Q: A phenylalanine on one of the target's strands lies under the binder's CDR2. What are these two proteins?

A: The target is a bacterial HicB family protein, and the binder is a nanobody. The structures and effects described here all come from prediction, with no binding measured.

Q: Here are the sequences, each numbered consecutively, without an antibody scheme.

Target: MKDRYIFPAIFNYADDGISVSFPDLPGCFTCGSTDEEAVQMAEEAMGLHLYGMERDGDPIPKPTQGDQLASCSFVSW

Starting nanobody: QVQLVESGGGLVQAGGSLRLSCTASGYTSSIYQLAWYRQAPGKERELVAAINRYGMTWYADSVKGRFTISRDNTKNTVSLQMDSLKPEDTAVYYCNALVRYYDDGYGDRFWGQGTQVTVSS

How do they meet?

A: CDR1 and CDR2 lie around that residue, the target's Phe29. CDR3 covers the target helix running from Glu44 through Leu48 to Asp56. Every edit is to the binder.

Q: Should I prioritize p.Tyr32Arg, p.Tyr54His, p.Leu98Phe and p.Asp103Gly together?

A: No, predicted binding falls, and the starting design remains the running best. In CDR1, Tyr32 hydrogen-bonds to target Phe29 and Thr30, and it shares target Leu48 with CDR3's Leu98. CDR2's Tyr54 rests on target Cys31. Removing Asp103 should ease repulsion from target Glu44, but the variant has no reliable pose to show what goes amiss.

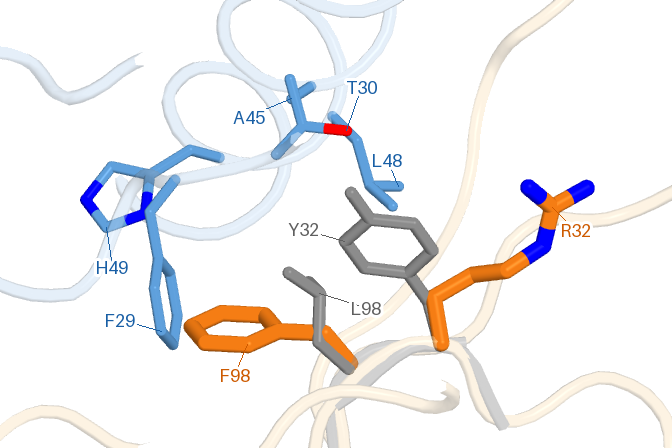
Edits p.Tyr32Arg and p.Leu98Phe, laid onto the earlier pose near target Phe29 and Leu48, with old side chains gray, new ones orange and target residues blue. Here and below, any dashes link polar atoms that lie close in one sampled model; the description keeps to bonds found in a majority of the models.

Q: Summarise the consequence of p.Asp103Tyr with p.Arg109Tyr, both in CDR3.

A: Reduced predicted binding, so neither is kept. Arg109 lies against target Gly52 and Met53 and forms salt bridges with target Asp56 and Asp58. Tyrosine cannot make those bridges, but with the pose uncertain, the cause stays open.

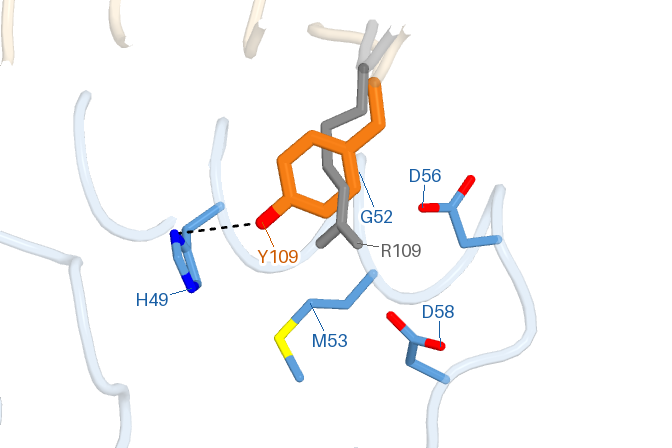
Edit p.Arg109Tyr near target Met53, Asp56 and Asp58.

Q: Is p.Gly105Asn with p.Tyr106Val a help, a hindrance or neither?

A: Neither, in the prediction, and the running best stands. In CDR3, Asn105 settles against target Gly47, which glycine only grazes. Val106 keeps the tyrosine's contact with target Tyr51, so that contact apparently needs no ring.

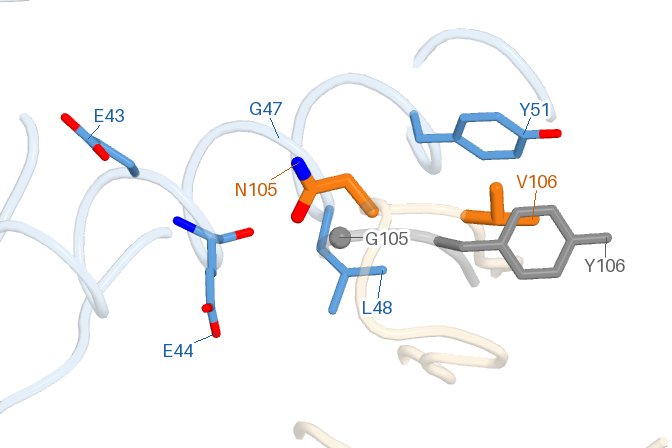
Edits p.Gly105Asn and p.Tyr106Val near target Gly47 and Tyr51.

Q: Is the variant with p.Tyr101Leu and p.Asp108Glu expected to keep, gain or lose binding?

A: Likely to gain, and it becomes the running best. Both sit in CDR3. Asp108 only brushes target Arg55, whereas glutamate, one carbon longer, forms a salt bridge with it. Leu101 skims the same arginine, where tyrosine has no lasting contact, and binder Tyr32 picks up target Ala45. The bridge is a plausible cause, though no variant isolates it.

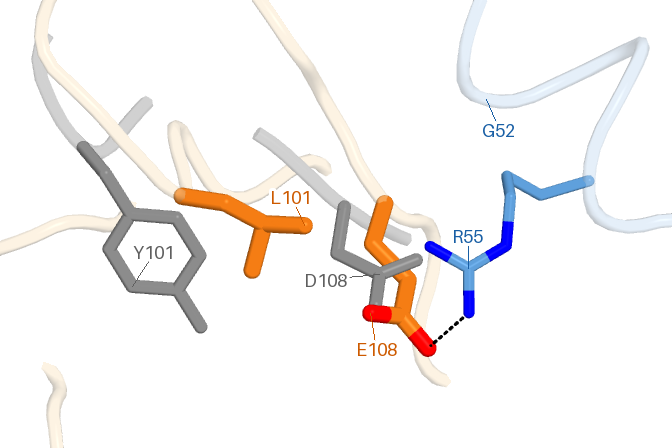
Edits p.Asp108Glu and p.Tyr101Leu near target Arg55.

Q: Does p.Leu98Ile with p.Arg109Ile deserve priority?

A: No, predicted binding falls sharply, and both are dropped. Isoleucine branches closer to the backbone than Leu98, which may alter the fit against target Leu48, and it cannot reproduce Arg109's salt bridges. No dependable pose emerges to separate these effects.

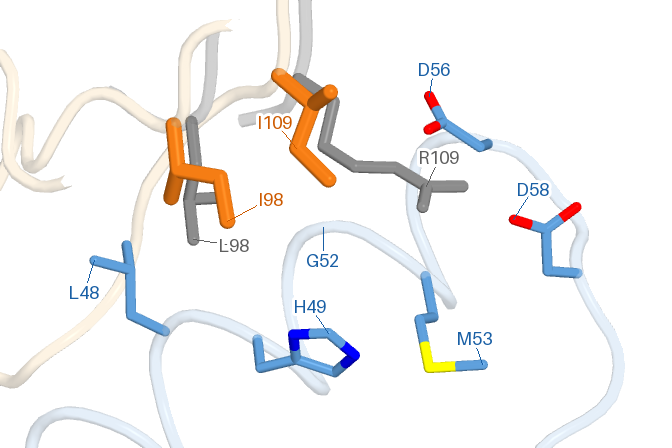
Edits p.Arg109Ile and p.Leu98Ile near target Leu48, Asp56 and Asp58.

Q: What is the consequence of p.Tyr54Phe with p.Trp58Gln, in CDR2?

A: Enhanced predicted binding, and both carry forward. Without the hydroxyl, Phe54 keeps target Cys31 and adds target Met41, sulfur-bearing neighbours that suit a nonpolar ring. Gln58 gives up tryptophan's packing on target Pro26 and Gly27, but hydrogen-bonds to the Gly27 backbone and still meets target Phe29. These gains seem to outweigh two further losses: binder Tyr32 leaves target Ala45, and binder Gln33 leaves target Phe29.

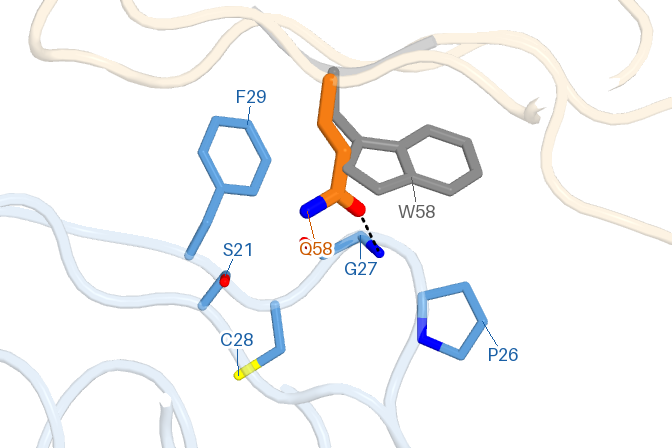
Edit p.Trp58Gln near target Pro26, Gly27 and Phe29.

Q: What is the verdict on p.Ala50Phe, p.Gly105Ala, p.Gly107Ala and p.Arg109Val?

A: A large predicted hindrance, so the set is discarded. CDR2's Ala50 already touches target Phe29, and CDR3's Gly107 makes a backbone hydrogen bond with target Gly52. Added bulk could crowd either spot. Position 105 also grows and Arg109's charge goes, and without a trustworthy pose no single edit can be blamed.

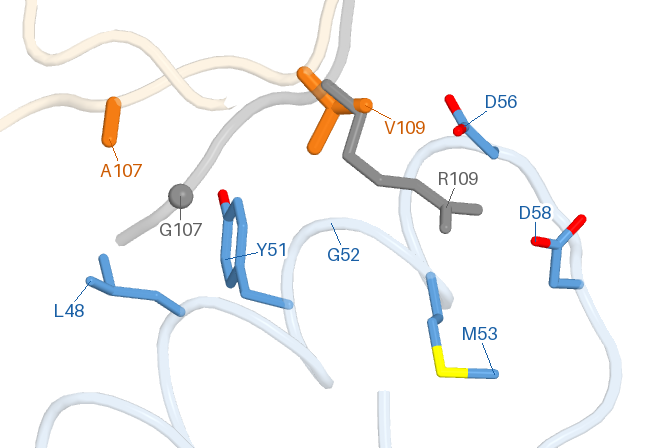
Edits p.Arg109Val and p.Gly107Ala, laid onto the earlier pose near target Gly52 and Asp56.

Q: Should p.Met56Phe with p.Leu98Phe keep, gain or lose binding?

A: Likely to lose a great deal, so the running best holds. CDR2's flexible Met56 lies across target Phe29, Thr30 and Cys31, while Leu98 meets target Leu48. Rigid rings may fit these places poorly, although the model finds no firm placement to confirm it.

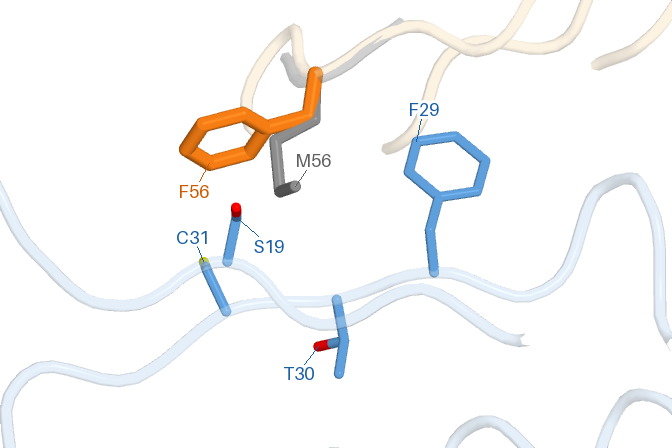
Edit p.Met56Phe, laid onto the earlier pose near target Phe29, Thr30 and Cys31.

Q: Should I prioritize p.Tyr32Gly with p.Gly105Ser?

A: No, predicted binding falls, and they are left behind. Gly32 has no side chain to replace tyrosine's contact with target Leu48, and binder Leu98 loses that residue too. Ser105 only grazes target Leu48 and Trp77. Uncovering the hydrophobic leucine is the likely cost.

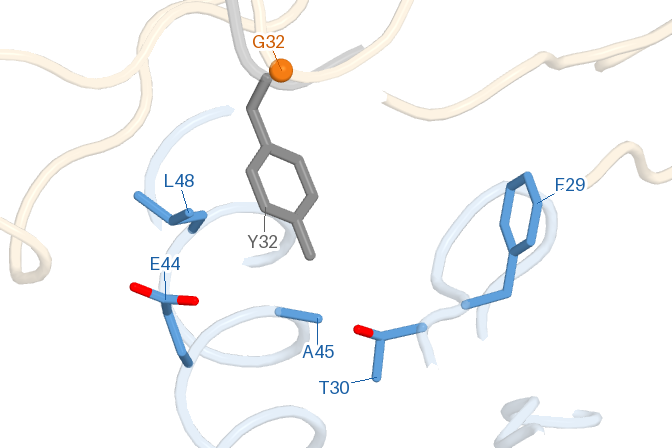
Edit p.Tyr32Gly near target Ala45 and Leu48.

Q: Summarise the effect of p.Tyr106Ile with p.Gly107Tyr.

A: Greatly reduced predicted binding, and neither stays. Ile106 lets go of target Tyr51. Tyr107 reaches target Leu48 but forfeits the backbone bond to target Gly52. Binder Tyr32 and Arg100 both leave Leu48, and Arg100 loses its salt bridge with target Glu44, suggesting that the new ring displaces the loop.

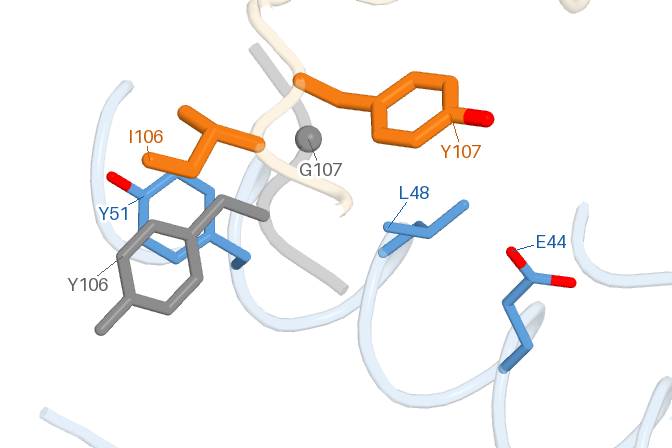
Edits p.Gly107Tyr and p.Tyr106Ile near target Leu48 and Tyr51.

Q: Do p.Tyr32Trp, p.Phe54Trp, p.Leu98Gln and p.Arg109Ile help, hinder or do neither?

A: Neither, as modelled, so they are not adopted. Trp32 moves from target Leu48 to Met41, while Trp54 and Gln98 preserve their predecessors' contacts. Ile109 trades the salt bridges for packing on target Leu48 and a backbone hydrogen bond to target Arg55. Smaller gains and losses elsewhere appear to cancel. Arg109's bridges therefore look dispensable, at least in this combination.

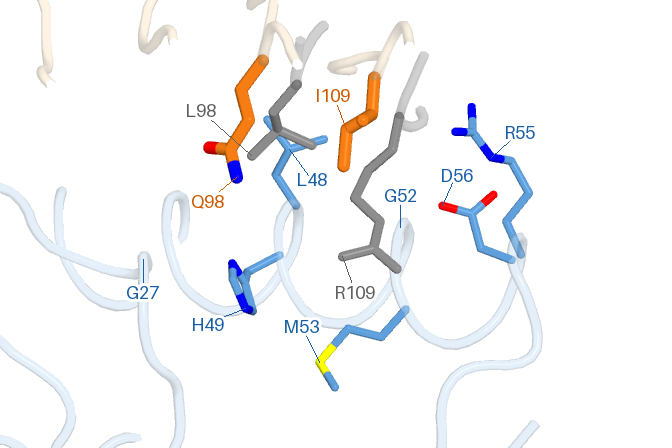
Edits p.Arg109Ile and p.Leu98Gln near target Leu48, Arg55 and Asp56.

Q: Is binding expected to hold, rise or fall with p.Tyr32His and p.Gln33Thr, in CDR1?

A: Likely to hold, leaving the running best unchanged. Histidine's ring still covers target Leu48. The shorter Thr33 loses glutamine's hydrogen bond to the target Gly27 backbone, while binder Glu108 gains packing on target Arg55. That hydrogen bond seems minor or easily offset.

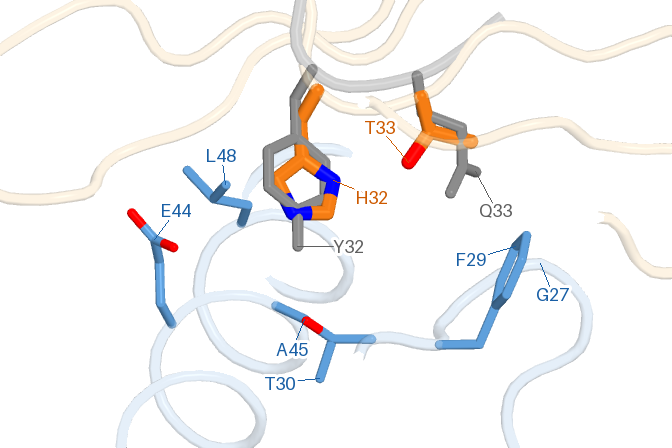
Edits p.Tyr32His and p.Gln33Thr near target Gly27, Phe29 and Leu48.

Q: Are p.Phe54Tyr, p.Arg100Gly, p.Gly107Lys and p.Arg109Pro worth prioritizing?

A: No, predicted binding drops steeply, and all are set aside. Tyr54 loses target Met41. Gly100 gives up the bridge to target Glu44 and most contact with target Leu48, which binder Leu98 also leaves. Lys107 swaps the backbone bond to target Gly52 for contact with target Tyr51. Pro109 stays against the helix, but without salt bridges. Several anchors go at once, so the blame cannot be divided.

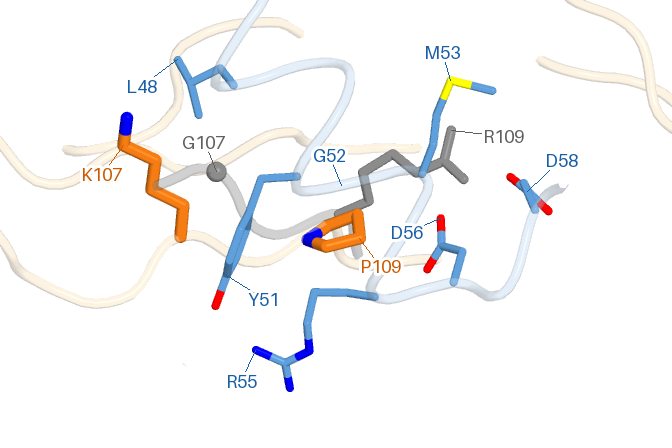
Edits p.Arg109Pro and p.Gly107Lys near target Tyr51, Gly52 and Asp56.

Q: What is the consequence of p.Met56Ala with p.Gln58Tyr?

A: Much reduced predicted binding, so the pair is dropped. Both new side chains still touch target Phe29, and binder Gln33 regains it. However, Ala56 no longer reaches target Thr30 or Cys31, and Tyr58 lacks the hydrogen bond to target Gly27. Covering Phe29 alone appears insufficient.

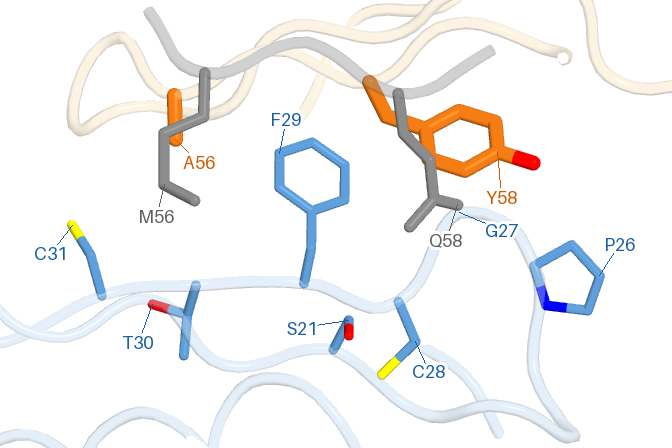
Edits p.Gln58Tyr and p.Met56Ala near target Gly27, Phe29 and Cys31.

Q: What is the verdict on p.Thr57Ile, p.Asp104Gly, p.Gly105Pro and p.Arg109Phe?

A: A predicted help, giving a new running best. Phe109 loses the salt bridges but keeps target Gly52, Met53 and Asp56 and adds His49, a surface that can suit a flat ring. Pro105 nestles against target Glu44 and Gly47, and both it and binder Gly107 gain backbone hydrogen bonds with target Leu48. Binder Leu101 and Glu108 close in on target Arg55. Gly104 and CDR2's Ile57 make only glancing contact. CDR3 seems better seated, perhaps stiffened by proline, but the credit belongs to the set.

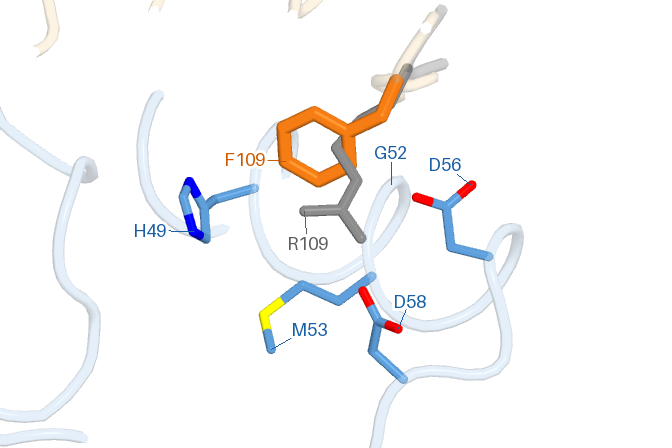
Edit p.Arg109Phe near target His49, Gly52, Met53 and Asp56.

Q: Should p.Ser29Asp with p.Arg53Lys keep, gain or lose binding?

A: Likely to keep it, and the running best stays. These CDR1 and CDR2 positions have no consistent target contact before or after, which probably explains the indifference.

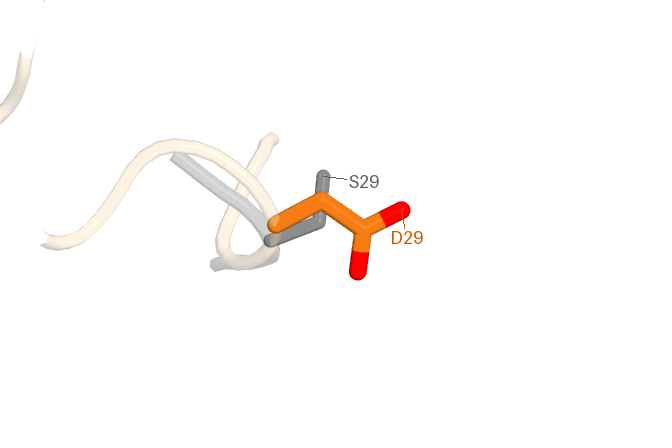
Edit p.Ser29Asp, with no target residue near enough to draw.

Q: Should I prioritize p.Phe54Leu with p.Gly107Ala?

A: No, predicted binding falls, and neither is retained. Leu54 only skims target Cys31 and Met41, where the ring sits snugly. Ala107 touches target Leu48 but loses both backbone bonds, to target Leu48 and Gly52. Binder Met56, Leu101 and Pro105 each shed a contact too. Even a methyl at 107 may hold the loop away from the helix.

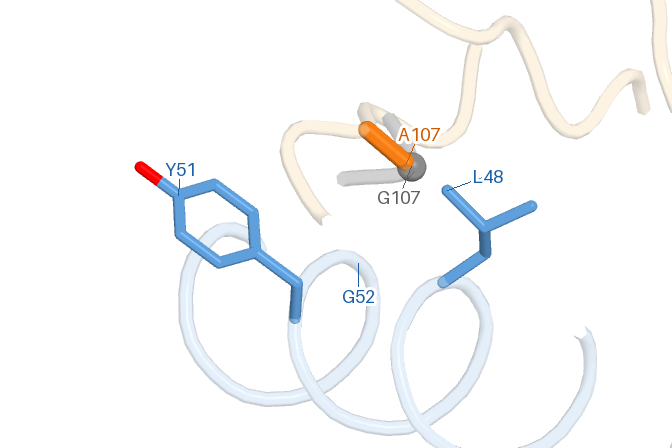
Edit p.Gly107Ala near target Leu48, Tyr51 and Gly52.

Q: Summarise the effect of p.Leu98Thr with p.Gly107Asp.

A: Greatly reduced predicted binding, so both are discarded. Thr98 loses target Leu48, as does binder Tyr32. Asp107 keeps its backbone bond to Leu48 and touches target His49, but loses the bond to target Gly52. Binder Arg100's salt bridge and Asn52's hydrogen bond to target Phe29 also go. New contacts from binder Tyr106 and Gln33 apparently cannot compensate.

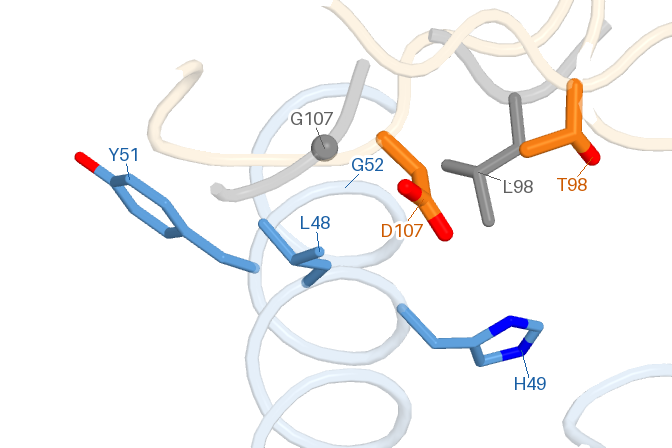
Edits p.Gly107Asp and p.Leu98Thr near target Leu48, His49 and Gly52.

Q: Are p.Leu98Pro, p.Leu101Phe, p.Pro105Ile and p.Glu108Leu a help, a hindrance or neither?

A: A large predicted hindrance, and none is kept. Positions 98, 101 and 105 lose their steady contacts with the target helix. Leu108 still touches target Arg55 but cannot pair with its charge, and binder Gly107 loses both backbone bonds. Much of CDR3 seems to come away.

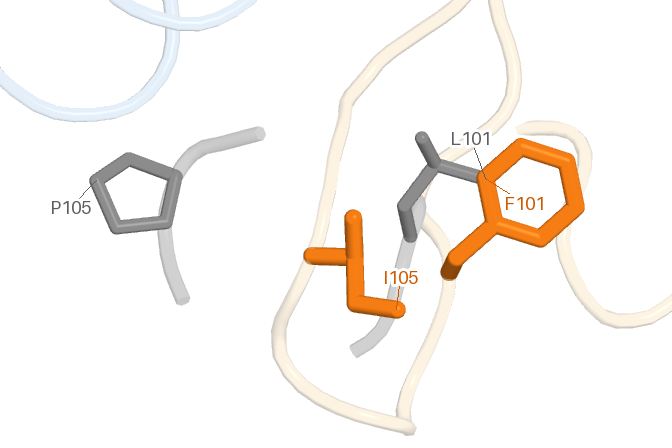
Edits p.Pro105Ile and p.Leu101Phe, with the old binder laid onto the new pose and no target residue near enough to draw.

Q: Which design is best overall?

A: The one carrying p.Tyr54Phe, p.Thr57Ile, p.Trp58Gln, p.Tyr101Leu, p.Asp104Gly, p.Gly105Pro, p.Asp108Glu and p.Arg109Phe. It is predicted to bind far better than the start, with moderate confidence in the interface.

Final nanobody: QVQLVESGGGLVQAGGSLRLSCTASGYTSSIYQLAWYRQAPGKERELVAAINRFGMIQYADSVKGRFTISRDNTKNTVSLQMDSLKPEDTAVYYCNALVRLYDGPYGEFFWGQGTQVTVSS

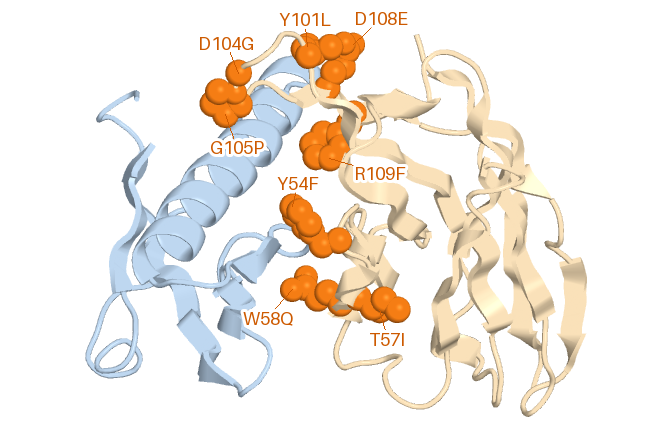
The whole final complex, with the target pale blue, the binder pale orange and side chains that differ from the start as orange spheres.

Q: What does this target want from a binder?

A: The predictions favor covering two patches, though every step combines edits, so individual preferences are inferences. Around target Phe29, they favor a small Ala50, hydrogen bonds from Asn52 and Gln58, a flexible Met56, and a nonpolar ring at 54 reaching target Cys31 and Met41.

On the helix, they favor surrounding target Leu48 with a ring at 32, Leu98 and Arg100, with Pro105 and Gly107 letting the backbone approach closely. Binder Arg100 and Glu108 complement the charges of target Glu44 and Arg55, and Phe109 covers target His49, Gly52 and Met53.

They disfavor uncovering target Leu48, removing those two salt bridges, replacing binder Met56 with a ring or a short side chain, and putting any side chain at 107: every variant that has one is predicted to bind less well.